A binder to this site on small ribosomal subunit protein bS6, from a Candidatus Saccharibacteria bacterium, faces a chemically mixed surface. Aliphatic and aromatic side chains lie among acidic and basic ones, so covering nonpolar surface risks stripping water from a nearby charge. The binder is a nanobody, and each variant carries one edit to the best design so far, called the reference. All structures are predicted, and each verdict on binding is computed from them rather than measured.

Target sequence: MNKYELAVLYHPDLEVDLDKGEMRVKKIIDDNKGKIVDTDIWGKKKLAYPINKLESAVYVFYTVELNPTVLAKIEATLNITDEVIRYLIVKIDEKEQAKIKELKETAEKKKAQQVTENTQAQEETEE

Starting nanobody: QVQLVESGGGSVQAGGSLRLSCVASGDTDSINVYGWFRQAPGKEREGVAALLPKLGGAYYADSVKGRFTVSLDNAKNTVYLQMNSLKPEDTALYYCAASSSLRAFRLGVEDYAYWGQGTQVTVSA

Predicted structure:
């Protein structure tokens, strides 16, 4: 089982009935023995270009756990799901997540060090 | 690993235009979001625009919507930020950023693993 991100662009009319679309996607994931770990509903947003003459979509981002062998089947099913106008599935990069953590820790340490040095320099100057 | 190099910054009068470029190299096939960020002196780094190269989506901060356009040349692995109708408030160090995470599209600084060194944009009144 690997972790994936699934971005789904739902038909804009689903803004008032998003549960319908989300139930369809959940069933697709469940039928392939996957699990939705997290859901992040962004809501209705404009598209950069029209899709099927639609100028907006409802954006929902999922974190899912899936066996890699079922990805093609999940994509094939999403392609014929009327509620879904676009989607993208990407594998979560554990090495990149570790790099983000390192960068955050380094930036916080450097920021704390810079504050200390500025305070010492300011005190010396005012003398 | 991914390397990002920005260029195209400079000084311009209010109402003018600049185009920033960001050349990506290394494992660029792993990139699922490009972001442009900016940081004015004494302020927090803030998101400006994001691009989903594989979905074709673009997202803009309200302060730049309608004035800035993000685009991609896949053949050159180059992301552009076209900045029109520039204002003194747009003065900042502009950064290109990249992520394999789709959630980076919401312009959260914490979702980006790769950053350029920045290019200065100065807009005079």

Numbering is sequential along each chain and follows no antibody scheme. Edited positions always belong to the binder.

## Variant 1: p.Leu102Arg

In the starting design, Leu102 of CDR3 rests against target Glu5, Ala7, Phe61 and Val90, and its backbone hydrogen-bonds to Glu5. For the p.Leu102Arg variant, the predicted strength of binding shrinks.

Arginine forms a salt bridge with target Glu5 and still meets Phe61, but loses Ala7 and Val90. The binder shifts, giving up hydrogen bonds from Ser99 and Ser100 to target Glu96. The new charge pair probably cannot repay the lost nonpolar packing, and the starting design remains the reference.

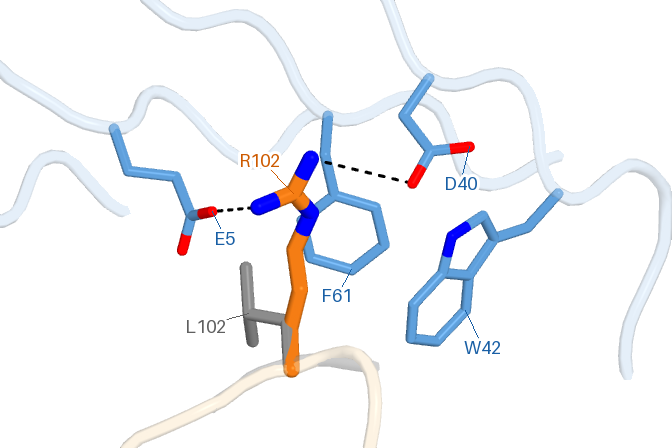
The p.Leu102Arg edit near target Glu5, Asp40, Trp42 and Phe61, with the old binder laid onto the new pose, the old side chain gray, the new one orange and target residues blue. The close-ups each come from a single predicted structure, whose polar contacts are dashed; the text follows the consensus of the predictions, so the two can differ.

## Variant 2: p.Arg103Tyr

Arg103 of CDR3 makes salt bridges with target Glu5 and Asp38, a hydrogen bond to Thr63 and a backbone hydrogen bond to Glu5. The p.Arg103Tyr variant's modelled affinity is about the same as that of the reference.

Tyrosine lies against target Glu5 and keeps a hydrogen bond to Thr63. The lost salt bridges apparently contribute little, or the ring compensates for them. The edit is not kept.

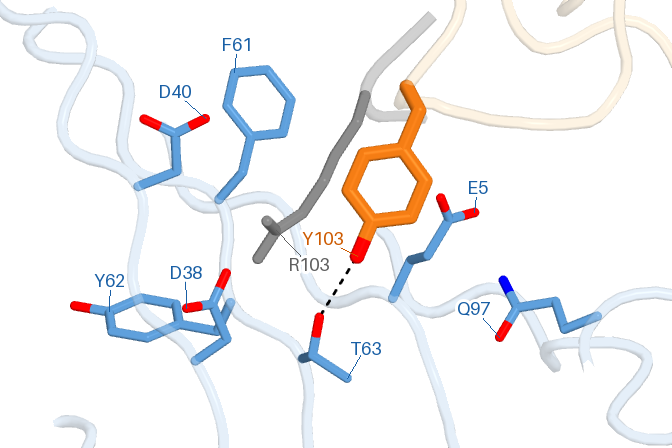
The p.Arg103Tyr edit with target Glu5, Asp38, Asp40, Phe61 and Thr63.

## Variant 3: p.Tyr112His

Tyr112 of CDR3 only grazes target Ile100. Predicted binding under p.Tyr112His is preserved.

Histidine brushes target Ile100 and Leu103 just as lightly. Exchanging rings at the margin of the interface seems to matter little, and the reference is unchanged.

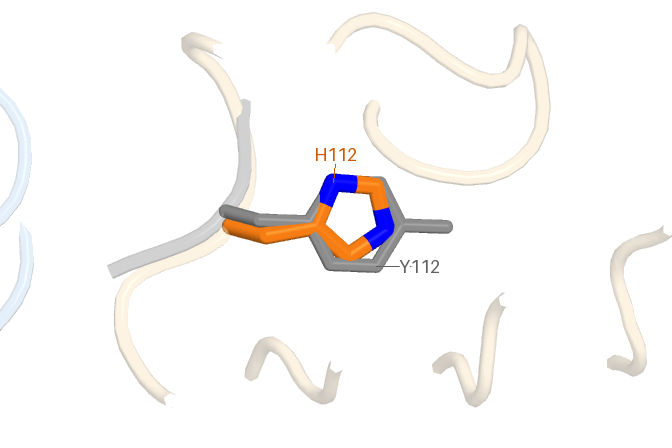
The p.Tyr112His edit, with no target residue near enough to draw.

## Variant 4: p.Gly108Pro

Gly108, also in CDR3, has no persistent contact with the target. The p.Gly108Pro variant is predicted to bind about as well as the reference.

Proline makes no lasting contact either. Elsewhere, binder Leu55 gains target Leu9, while Asn32 leaves target Val90 and the serine hydrogen bonds to target Glu96 disappear. The loop appears to tolerate a restricted backbone here without benefiting, and the edit is set aside.

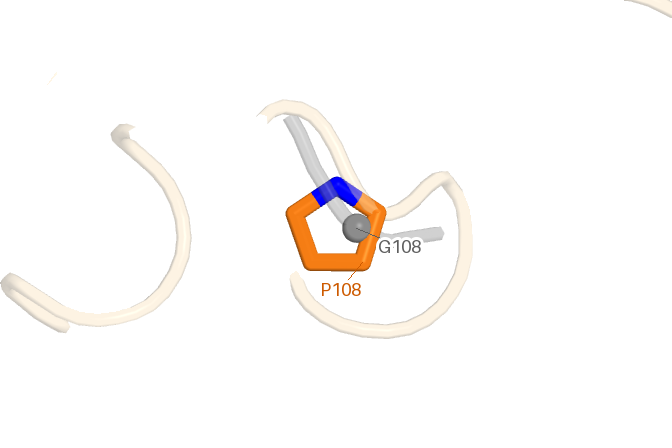
The p.Gly108Pro edit, with no target residue close enough to show.

## Variant 5: p.Tyr112Thr

This edit replaces the ring of Tyr112, which skims target Ile100, with a small polar side chain. In the model, p.Tyr112Thr leaves the strength of the interaction essentially alone.

Threonine has no stable target contact. The changes seen elsewhere in variant 4 recur, and binder Ala58 adds a backbone hydrogen bond with target Lys46. With histidine and threonine both tolerated, position 112 probably contributes little. The reference stands.

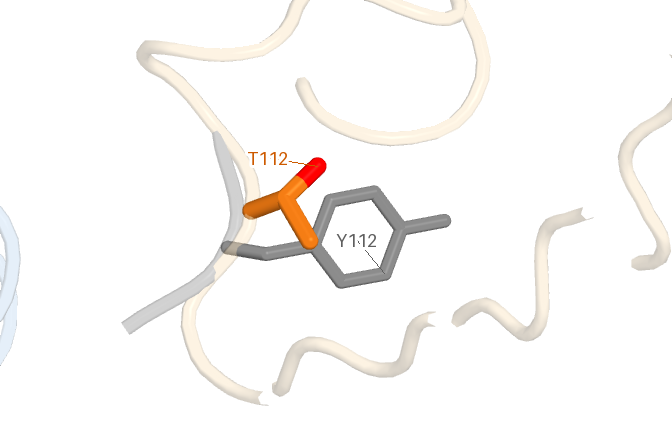
The p.Tyr112Thr edit, with no target residue within drawing range.

## Variant 6: p.Phe105Tyr

Phe105 of CDR3 sits against the rings of target Trp42 and Tyr59. For the p.Phe105Tyr variant, the computed strength of binding grows.

Tyrosine keeps target Trp42, trades Tyr59 for Phe61 and hydrogen-bonds to Asp40. Binder Leu52 takes over from Arg106 in packing against target Trp42, the Leu55 backbone bonds to target Tyr59, and Asn32 loosens from target Val90. A hydroxyl-bearing ring plausibly suits an aromatic patch bordered by a carboxylate, although the surrounding rearrangement may matter as much as the bond to Asp40. This variant becomes the reference.

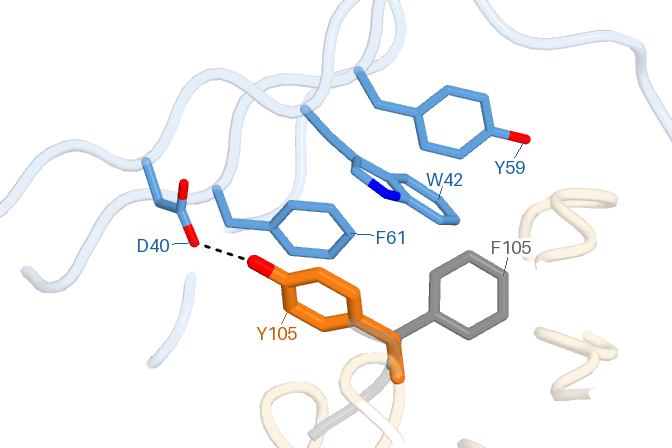
The p.Phe105Tyr edit with target Asp40, Trp42, Tyr59 and Phe61.

## Variant 7: p.Lys54Ile

Lys54 of CDR2 lies against target Leu88. The p.Lys54Ile variant's predicted affinity roughly matches that of the reference.

Isoleucine retains that contact and adds a backbone hydrogen bond to target Tyr49, while binder Leu102 loses its own contact with Leu88. This suggests that lysine serves through its hydrocarbon stem more than its charge. The edit is not adopted.

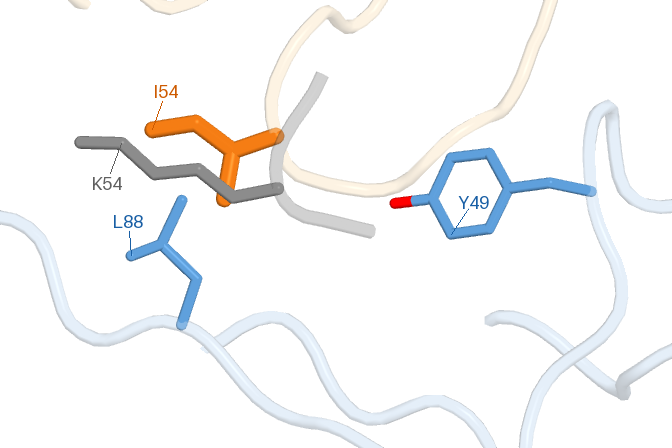
The p.Lys54Ile edit with target Tyr49 and Leu88.

## Variant 8: p.Leu102Arg

Arginine is now tested alongside Tyr105, in a reference whose Leu102 touches target Glu5, Phe61, Leu88 and Val90 and bonds to Glu5 through its backbone. Predicted binding under p.Leu102Arg is severely impaired.

The model finds no reliable placement for the binder, so new contacts cannot be assigned. As in variant 1, a long, charged side chain probably fits poorly on this largely nonpolar patch. Leucine stays.

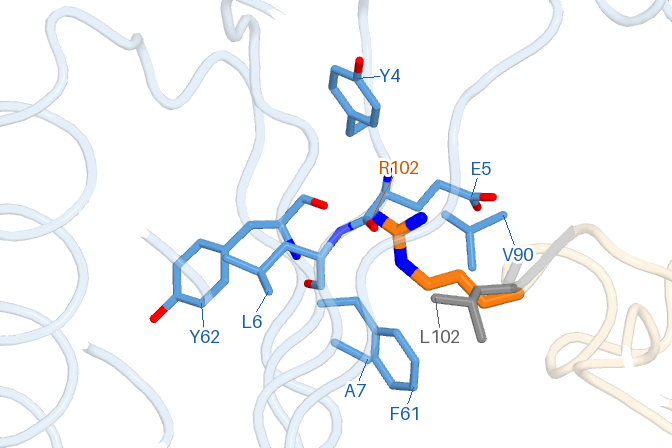
The p.Leu102Arg variant laid onto the earlier design's pose, near target Glu5, Ala7, Phe61 and Val90.

## Variant 9: p.Tyr59Lys

The binder's own Tyr59, in CDR2, leans on target Trp42. The p.Tyr59Lys variant is expected to bind about as well as the reference.

Lysine scarcely reaches target Trp42, and binder Arg106 replaces Leu52 against that ring, which may compensate. The bonds from Tyr105 to target Asp40 and from Leu55 to target Tyr59 also vanish, so neither seems indispensable. The reference is retained.

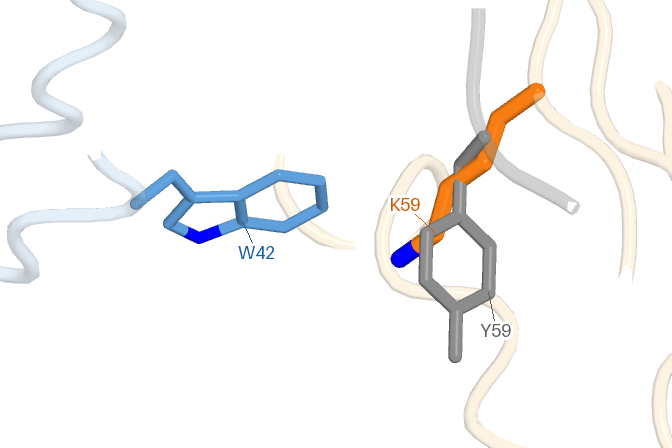
The p.Tyr59Lys edit beside target Trp42.

## Variant 10: p.Leu102Ser

Here a small polar residue replaces Leu102, which covers target Glu5, Phe61, Leu88 and Val90. According to the prediction, p.Leu102Ser greatly weakens the interaction.

Serine keeps the backbone hydrogen bond to target Glu5 and touches Phe61, but reaches neither Leu88 nor Val90. Binder Arg103 loses its backbone bond to target Glu5, while Leu52 gains target Tyr59. Taken with the arginine variants, this points to a need for nonpolar bulk at position 102. The edit is discarded.

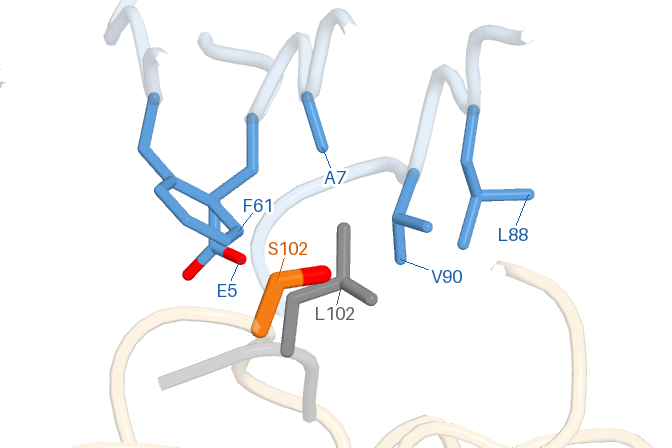
The p.Leu102Ser edit with target Glu5, Ala7, Phe61, Leu88 and Val90.

## Variant 11: p.Arg103Leu

In the current reference, Arg103 engages the target only through a backbone hydrogen bond to Glu5. For the p.Arg103Leu variant, the modelled strength of binding persists.

Leucine makes the same bond, and binder Leu52 picks up target Phe61. As with tyrosine earlier, the positive charge appears dispensable. The reference does not change.

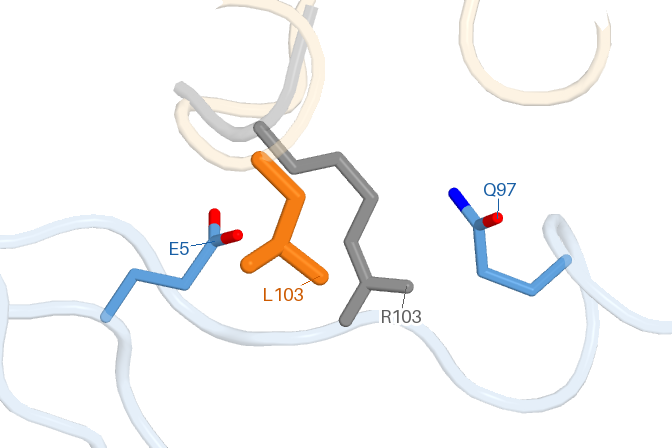
The p.Arg103Leu edit with target Glu5 and Gln97.

## Variant 12: p.Tyr59Met

This edit puts a flexible, nonpolar chain in place of binder Tyr59, which contacts target Trp42. The p.Tyr59Met variant's computed affinity is about level with that of the reference.

Methionine keeps the contact, and binder Arg106 again replaces Leu52 on target Trp42. Binder Arg103 gains a salt bridge with target Asp40, while Tyr105 loses both Asp40 and Phe61. These exchanges may cancel, and position 59 seems not to require a ring. The edit is not carried forward.

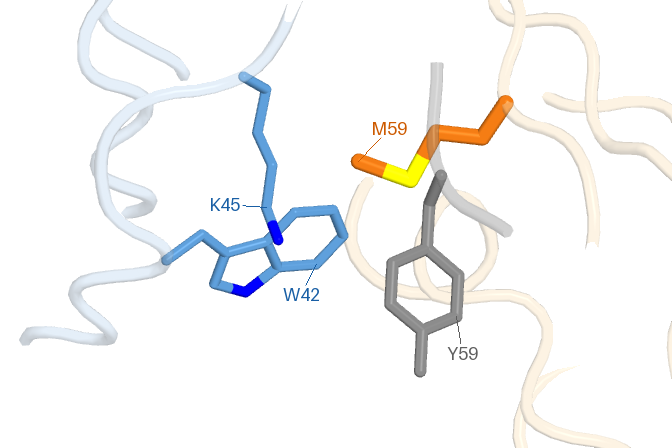
The p.Tyr59Met edit with target Trp42 and Lys45.

## Variant 13: p.Lys54Gly

This edit removes the side chain of Lys54, which rests on target Leu88. Predicted binding under p.Lys54Gly is impaired.

Glycine makes no consistent contact with the target. Since isoleucine is tolerated, the likely cost is the missing hydrocarbon against Leu88, perhaps together with a more flexible loop. Lysine is retained.

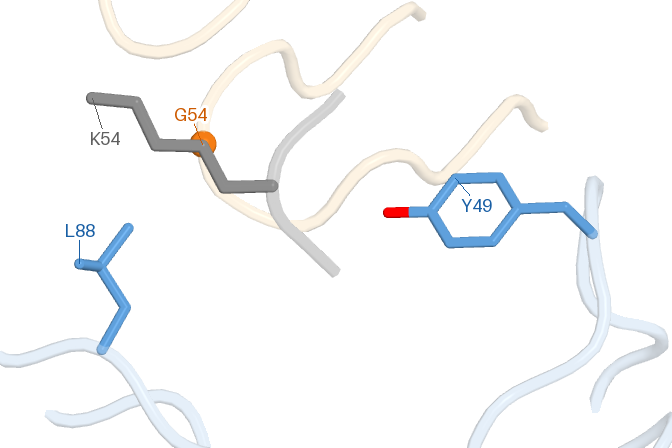
The p.Lys54Gly edit with target Tyr49 and Leu88.

## Variant 14: p.Asn32Pro

Asn32 of CDR1 makes only glancing contact with target Leu88 and Val90. The p.Asn32Pro variant is predicted to bind better than the reference.

Proline touches the same residues just as faintly, so its own contacts do not explain the gain. Nearby, binder Leu52 gains target Phe61, the Lys54 backbone bonds to target Tyr49, and Leu102 exchanges target Leu88 for Ala7. Proline may stiffen CDR1 and help seat the neighbouring loops. This variant, which also carries Tyr105, becomes the reference.

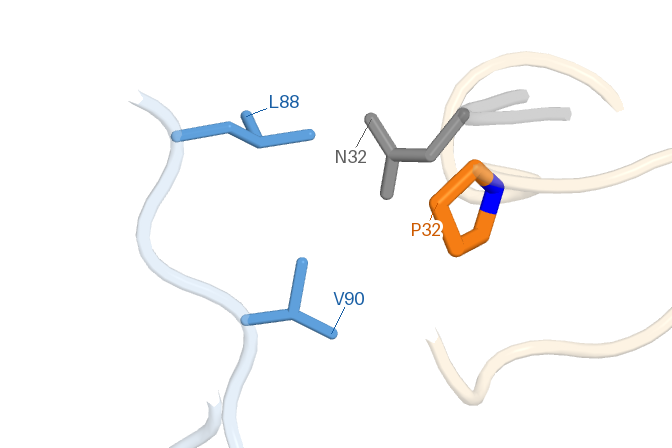
The p.Asn32Pro edit with target Leu88 and Val90.

## Variant 15: p.Gly56Ala

Gly56 of CDR2 uses its backbone to hydrogen-bond with the backbone of target Ala48 and with Tyr49. In the model, p.Gly56Ala strengthens the interaction.

Alanine nestles against target Leu47, Tyr49 and Ile51, keeps the bond to Ala48 and now directs a backbone bond to target Tyr59. Binder Pro32 settles onto target Val90, while Lys54 loses its bond to target Tyr49. The added methyl group probably fills a small nonpolar recess in this target loop. The edit joins Pro32 and Tyr105 in the reference.

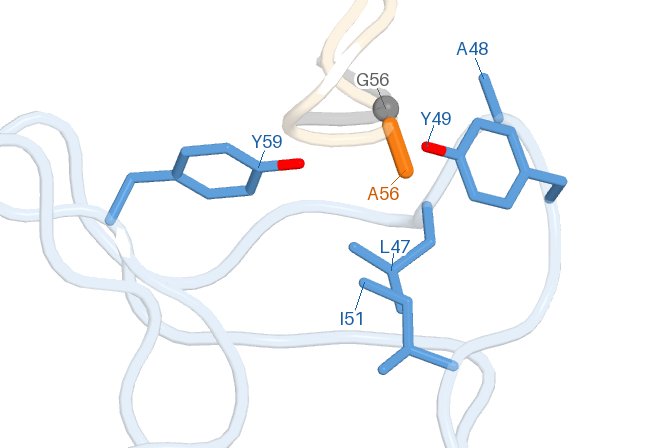
The p.Gly56Ala edit with target Leu47, Ala48, Tyr49, Ile51 and Tyr59.

## Variant 16: p.Leu55Lys

Leu55 of CDR2 packs among target Ala7, Leu9, Arg86 and Leu88, with a backbone hydrogen bond to target Tyr59. For the p.Leu55Lys variant, the predicted strength of binding shrinks.

Of those packing partners, lysine keeps only Leu88, and its backbone bonds to target Tyr49 instead. The binder shifts, bringing Leu52 and Leu102 onto target Leu88 but pulling Pro32 from target Val90, Leu52 from target Trp42 and framework Glu44 from its salt bridge with target Lys111. A positive charge probably suits neither this nonpolar patch nor the adjacent target Arg86. The edit is rejected.

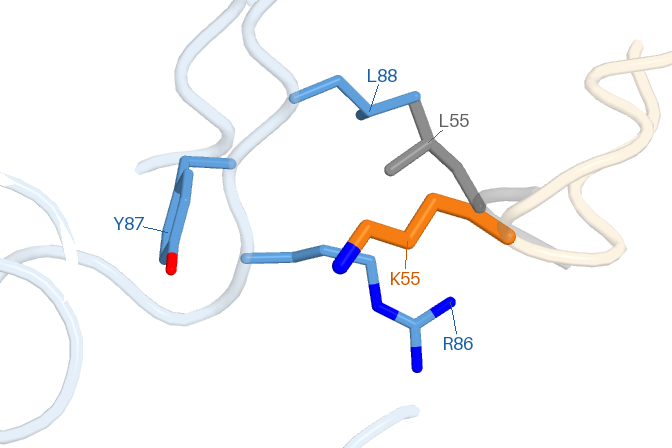
The p.Leu55Lys edit near target Arg86, Tyr87 and Leu88, with the old binder laid onto the new pose.

## The resulting design

The best design is variant 15, p.Asn32Pro + p.Gly56Ala + p.Phe105Tyr relative to the start. It is predicted to bind far better than the starting nanobody, and its interface is modelled with confidence.

Final sequence: QVQLVESGGGSVQAGGSLRLSCVASGDTDSIPVYGWFRQAPGKEREGVAALLPKLAGAYYADSVKGRFTVSLDNAKNTVYLQMNSLKPEDTALYYCAASSSLRAYRLGVEDYAYWGQGTQVTVSA

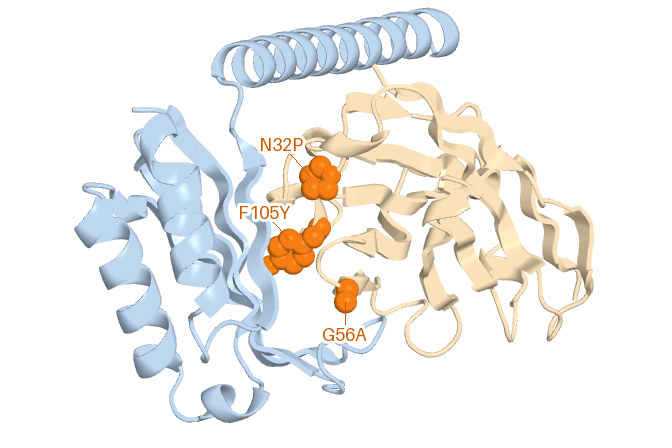
The whole final complex, with the target pale blue, the binder pale orange and side chains that differ from the start as orange spheres.

## What the predictions favor

The predictions favor two leucines on the target's strands: binder Leu102 against target Ala7, Phe61 and Val90, and binder Leu55 against target Ala7, Leu9, Arg86 and Leu88. Around them, they favor tyrosine at 105, where target Trp42 and Phe61 meet Asp40, and alanine at 56, whose methyl group meets target Leu47, Tyr49 and Ile51. Position 54 appears to need a side chain that reaches target Leu88, charged or not, and proline at 32 seems to help indirectly.

Backbone hydrogen bonds to target Glu5, Ala48, Tyr49 and Tyr59 accompany this packing, as do salt bridges from binder Arg106 and Glu44 to target Asp40 and Lys111, respectively, though no edit tests those two bridges directly. Binder positions 59, 103, 108 and 112 accept the replacements tried without predicted gain. The models disfavor a positive charge at 55 or 102, even one that can form a salt bridge, and the loss of side-chain bulk at 54 or 102.